The starting design is a helical minibinder of 68 residues, directed at a bacterial carboxymuconolactone decarboxylase-like domain-containing protein. All structures and effects described here come from computational prediction, with no measurement of binding.

Target sequence: MIQIKEQDIPPGYYEKLMVVENYLKEIPIEIGLLELIRLRVSQLNKCAYCVDMHHKELRNTGETELRLASLCVWQETPYFNEKERLILQFTEELTILKDHSIGQSLLDNLGRFFTKNEICQLTLAIAQINTWTRLMRAFSFTPGNYQVKNHHQ

Starting design: NRPLTNEEIKADIREAIDALRANAGTDQADQARQIAFDLIMQLEFKYDIDKNPEVKALMKELIEAIRQ

Computed backbone of the complex, before any changes:
């Protein structure tokens, strides 16, 4: 029976994905918003490793436990502001694909907070974490042991 | 909590490489690879390692070492 482990990942694999990640580090979108996207996609695509990692990374930005716990049902809560709710809607529309394109009203509403360039950058951020979650799901990487590396006091 | 410095990143990478090499062929090899993988993921998402040539070279070495 074939199992794929960390040592089986071919040369160049991480490097190609890292090129896109490095671009995303330079975009004018706050790291807390990027991690919010990453955690939500991780939940939607049911990537246990990715949920472990991005939950811990988002918590490390100072996020509250209630907002973290409620992200999976964000629509039903008042805990996320208008900008965050538009990003989460866009994230879900680009992760759970329907038979039609993104609605014009969603794009117009995003345009109240983001430039056209920034909306394009959001699509790349969403696509990139979708790629990662699918890769991690296919390879059965074990969750639970991820630790955010911080400087000790 | 603050971000790691380049010196701290280099030290963490060297430690992971050393652990991979020290545990190769033992029952601890899989654990060393998982720790190395977690570090690779963290560095990919959180740090622009391409801006420091020494960090970039060590990252390449770590990626190669995990394949051993």
């Amino acid at each position: 029976m074939i199992q794929i482990k960390e040592q089986d990942i071919p040369p160049g694999y991480y490097e190609k994905l890292m090129v896109v990640e490095n671009y995303l580090k330079e975009i004018p979108i706050e790291i807390g918003l990027l991690e919010l996207i990453r955690l939500r996609v991780s939940q939607l695509n049911k990537c246990a490793y990715c949920v472990d990692m991005h939950h811990k990374e988002l918590r490390n930005t100072g996020e509250t436990e209630l907002r973290l716990a409620s992200l999976c049902v964000w629509q039903e809560t008042p805990y996320f502001n208008e900008k965050e709710r538009l990003i989460l809607q866009f994230t879900e529309e680009l992760t759970i694909l329907k038979d039609h394109s993104i609605g014009q009203s969603l794009l117009d509403n995003l345009g109240r907070f983001f430039t056209k360039n920034e909306i394009c950058q959001l699509t790349l951020a969403i696509a990139q974490i979708n790629t990662w979650t699918r890769l991690m799901r296919a390879f059965s990487f074990t969750p639970g042991n991820y630790q955010v590396k911080n400087h000790h006091q | 909590n603050r971000p790691l410095t380049n010196e701290e990143i280099k030290a963490d990478i060297r430690e992971a490489i050393d652990a991979l090499r020290a545990n190769a062929g033992t029952d601890q090899a899989d654990q060393a690879r998982q720790i190395a993988f977690d570090l690779i993921m963290q560095l990919e998402f959180k740090y622009d390692i391409d801006k420091n040539p020494e960090v970039k070279a060590l990252m390449k070495e770590l990626i190669e070492a995990i394949r051993q």

Helix 2 of the binder supplies most of the interface. Its F37, M41 and F45 lie along a target surface that includes Y14, Y49, M53 and W132. Helix 3 meets the target's N-terminal region, while the binder's first residues rest against the target's C-terminal loop. Each variant is compared with its parent, the best design so far.

## Variant 1: F37Y

F37Y adds a hydroxyl to a helix 2 ring that nestles among target E6, Y14, Y49, M136 and F141. The substitution is predicted to be severely damaging. No reliable binding pose emerges, perhaps because this largely nonpolar pocket cannot accommodate a polar tip.

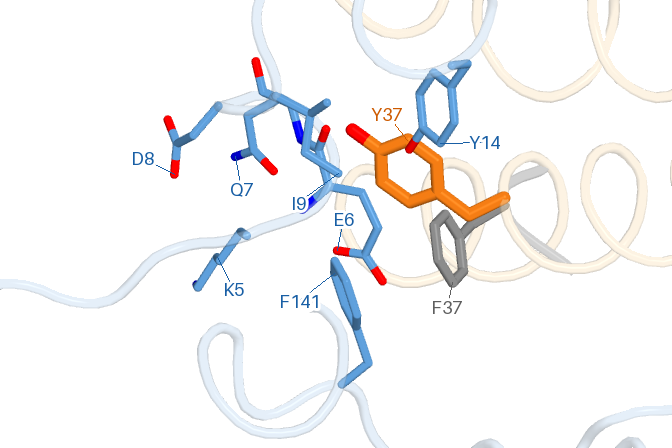
F37Y overlaid on the parent's pose near target E6, Y14 and F141, with the old side chain gray, the new orange and target residues blue. Dashes in these pictures mark polar contacts in a single prediction; the text counts only contacts that most of the models share.

## Variant 2: E44K and F45L

On helix 2, E44K reverses a charge beside target M18, E21 and W132, while F45L removes a ring touching target E21, R38, M53, H54 and W132. The pair comes out far behind in the prediction. The binder cannot be placed with confidence, and neither substitution can be blamed separately.

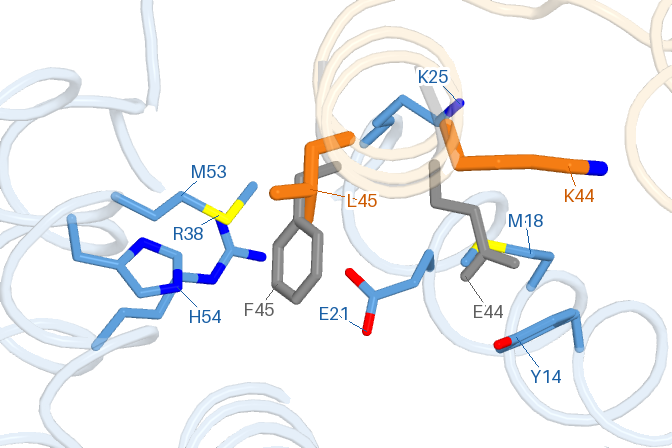
E44K and F45L with target M18, E21, R38 and H54.

## Variant 3: Q42H

Q42H replaces a helix 2 glutamine that lies against target Y146, V148 and K149 and hydrogen-bonds to the backbone of Q147 and K149. It is predicted to be tolerated, without gain, so the parent stays. Histidine loses the bond to target Q147 but adds bonds to E57 and Y146, plausibly an even exchange.

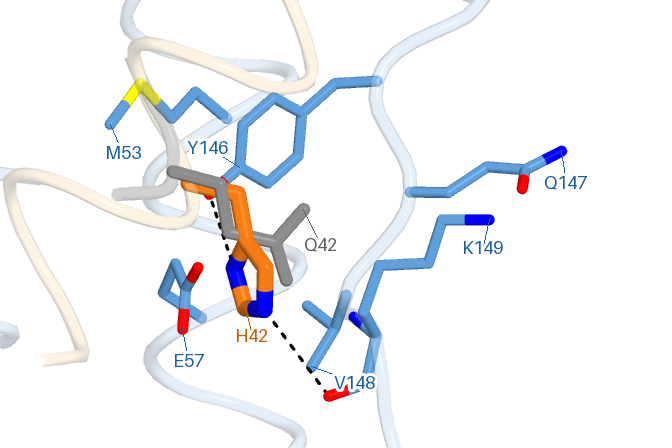
Q42H beside target E57, Y146, Q147 and K149.

## Variant 4: R67A

R67A truncates a helix 3 arginine that hydrogen-bonds to the backbone of target I9 and leans on P10 and P11. The result is a predicted loss. Alanine only grazes target Q7, suggesting that the long side chain helps secure this end of the helix.

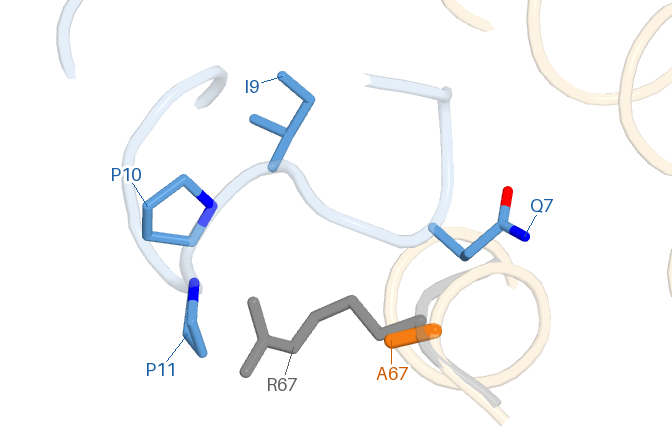
R67A near target Q7, I9, P10 and P11.

## Variant 5: I66Y and R67S

I66Y enlarges a helix 3 residue resting on target E6, and R67S shortens the neighbor that reaches target I9. This variant scores far below the parent. It has no dependable pose; losing arginine's reach may contribute, but the tyrosine's share is unknown.

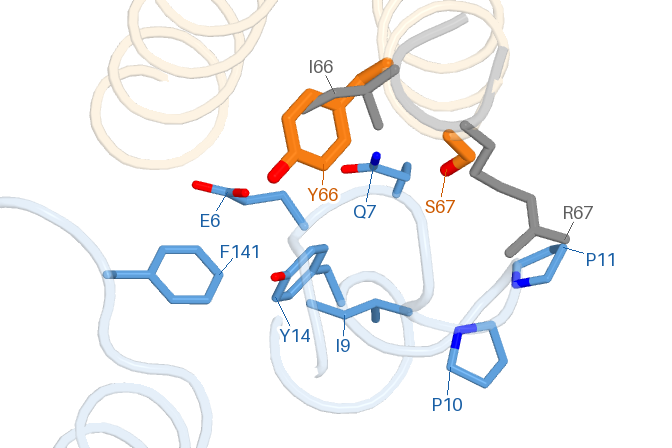
I66Y and R67S with target E6, I9 and P11.

## Variant 6: F37L

F37L puts a smaller, aliphatic side chain where the ring meets target E6, Y14, Y49, M136 and F141. It is predicted to diminish binding. Leucine no longer reaches target Y49 or M136. Taken with F37Y, this suggests a pocket suited to a full ring without a hydroxyl.

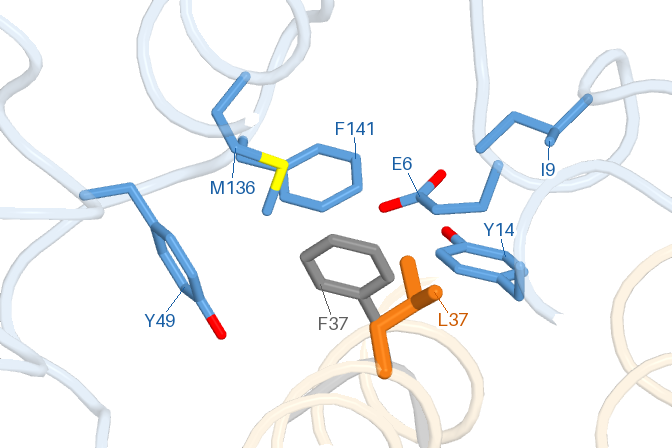
F37L among target Y14, Y49, M136 and F141.

## Variant 7: F45Y and I66T

F45Y adds a hydroxyl to the ring beside target E21, R38 and W132, and I66T puts a smaller, polar residue opposite target E6. Together they come out behind in the prediction. Tyrosine hydrogen-bonds to target E35 and R38 but leaves E21 and W132, while threonine merely brushes target Q7. Lost packing at either position may outweigh the new bonds.

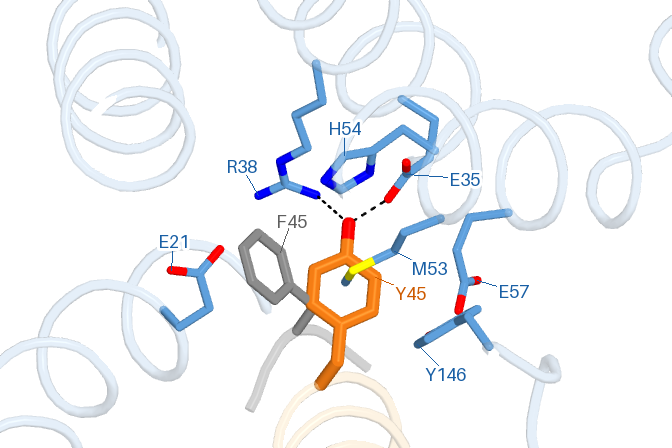
F45Y with target E35, R38, M53 and H54.

## Variant 8: M59W and R67Q

On helix 3, M59W enlarges a residue that scarcely reaches target M18, and R67Q replaces the arginine at target I9, P10 and P11. The prediction is essentially unchanged, and the parent is retained. Tryptophan lies against target Y14, E15 and M18, while glutamine keeps the I9 bond but loses the prolines. The two effects may cancel.

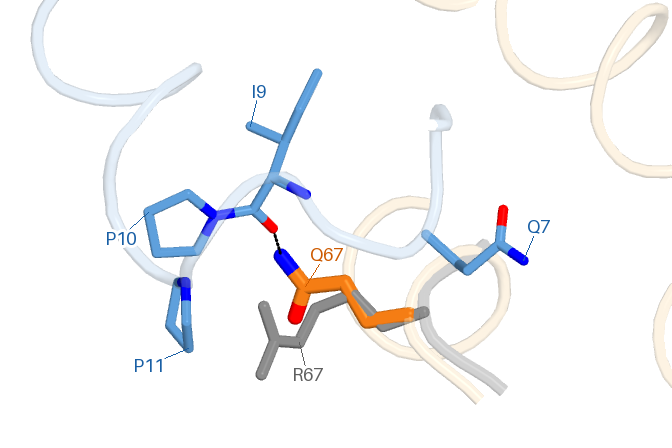
R67Q beside target I9, P10 and P11.

## Variant 9: D38S and I66L

D38S removes a helix 2 charge that hydrogen-bonds to target Y49 and touches Y146, while I66L reshapes the side chain on target E6. The pair is predicted to be advantageous and becomes the parent. Serine preserves the Y49 bond, leucine still meets E6, and binder Q34 gains a hydrogen bond to target N145. A neutral hydroxyl may be easier to bury than a carboxylate, although neither substitution is tested alone.

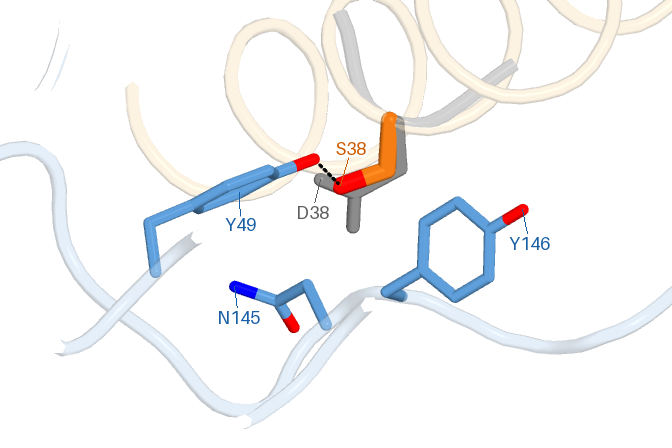
D38S with target Y49, N145 and Y146.

## Variant 10: F45Y

F45Y now appears alone, altering the ring that contacts target E21, R38, M53, H54 and W132. A large predicted loss follows, with no trustworthy pose. Both variants carrying this tyrosine fall behind, so the site probably disfavors the hydroxyl, though the contacts do not explain the steeper drop here.

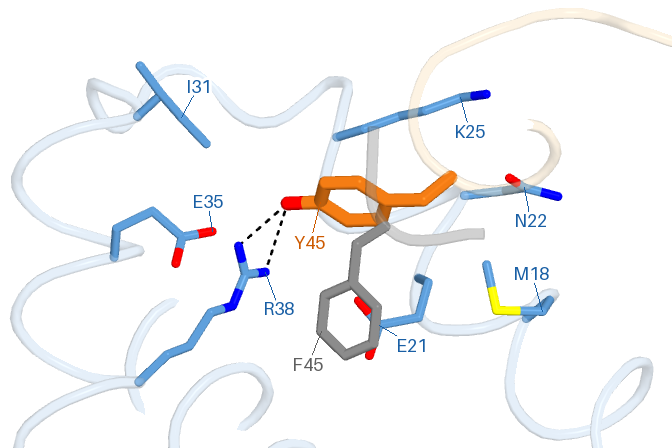
F45Y near target E21, K25, E35 and R38.

## Variant 11: L4A and L66F

L4A trims a binder loop residue lying on target K149 and N150, and L66F places a ring by target E6. The variant scores below its parent. Alanine only skims target H151, phenylalanine touches target E6 and Q7, and binder M41 loses contact with target Y14, Y49 and M53. Either substitution might be unsettling the central packing.

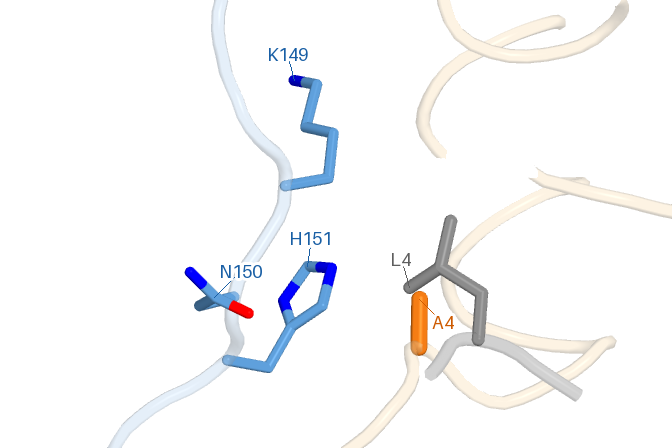
L4A beside target K149, N150 and H151.

## Variant 12: Y47Q

Y47Q changes a residue in the loop after helix 2 whose backbone hydrogen-bonds to target K25. It is predicted to be damaging. That bond survives, and the contacts offer no clear explanation.

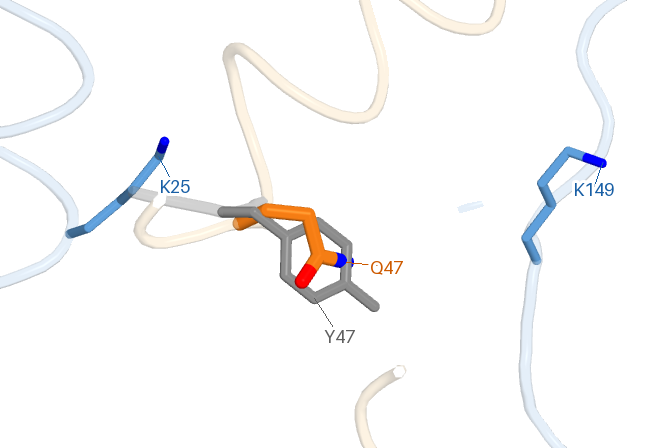
Y47Q with target K25 and K149.

## Variant 13: R2K

R2K keeps the positive charge of a binder loop residue resting on target H151. It comes out ahead in the prediction and is carried forward. Lysine retains the contact and adds a backbone-to-backbone hydrogen bond with H151, while binder N1 gains one to the backbone of target N60. The benefit may therefore come from a better-seated N-terminus.

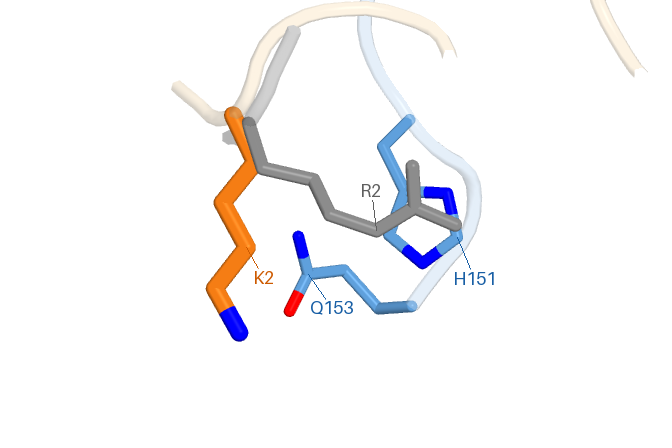
R2K near target H151 and Q153.

## Variant 14: M41E

M41E introduces an acid where helix 2 presses on target Y14, Y49, M53 and W132. It is predicted to diminish binding sharply. No reliable complex is obtained, probably reflecting the cost of stripping water from a charge among aromatic and nonpolar side chains.

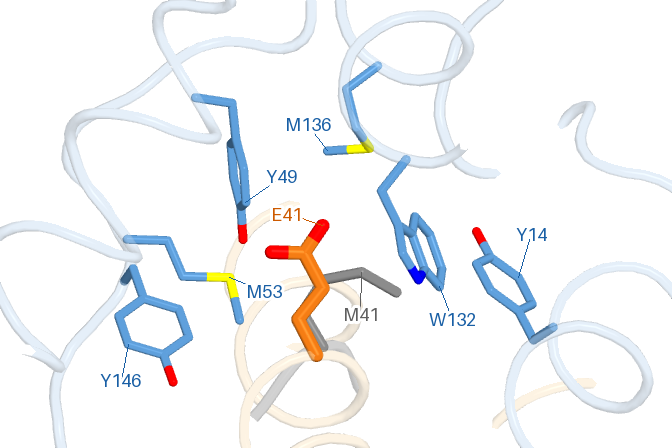
M41E overlaid on the parent's pose among target Y14, Y49, M53 and W132.

## Variant 15: E44M

E44M replaces a helix 2 glutamate that touches target M18 and W132 and sits near the similarly charged target E21. The substitution is predicted to boost binding and joins the parent. Methionine contacts target Y14, L17, M18 and W132 and keeps the backbone bond to K25. It likely relieves repulsion while extending the hydrophobic patch.

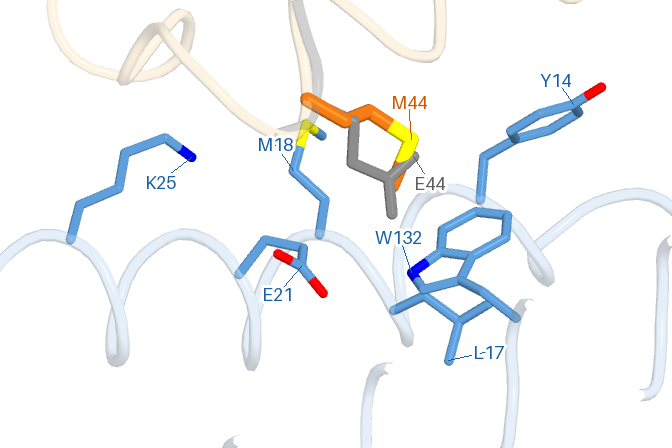
E44M with target Y14, L17, M18, E21 and W132.

## Variant 16: Q31T

Q31T shortens a helix 2 residue in marginal contact with target N145. It scores about level with the parent and is not adopted. Threonine makes no persistent contact with the target, consistent with a peripheral position.

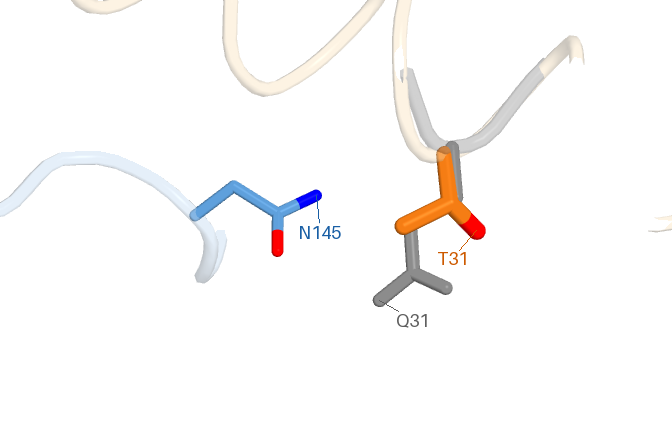
Q31T near target N145.

## The resulting design and the target's preferences

The best design is variant 15, which carries R2K, D38S, E44M and I66L. It scores far above the starting design, and its interface is predicted with confidence.

Final design: NKPLTNEEIKADIREAIDALRANAGTDQADQARQIAFSLIMQLMFKYDIDKNPEVKALMKELIEALRQ

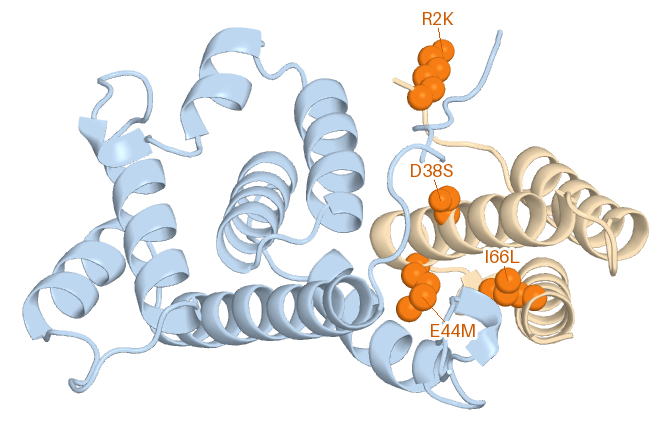
The final complex, with the target pale blue, the binder pale orange and the substituted side chains as orange spheres.

The predictions favor a hydrophobic face on binder helix 2, with phenylalanine at 37 and 45 and methionine at 41 and 44, covering the target surface around Y14, M53 and W132. Beside it they favor neutral hydrogen-bonding groups: serine at 38, seen only alongside a change to leucine at 66, and glutamine or histidine at 42.

At the binder's edges, the preferred residues are lysine at 2, tyrosine at 47 and, at 67, a polar side chain long enough to reach the backbone of target I9. Leucine at 4 also seems worth keeping, though the evidence comes from a paired substitution. The predictions argue against ring hydroxyls at 37 and 45, a smaller side chain at 37, and acids at 41 and 44.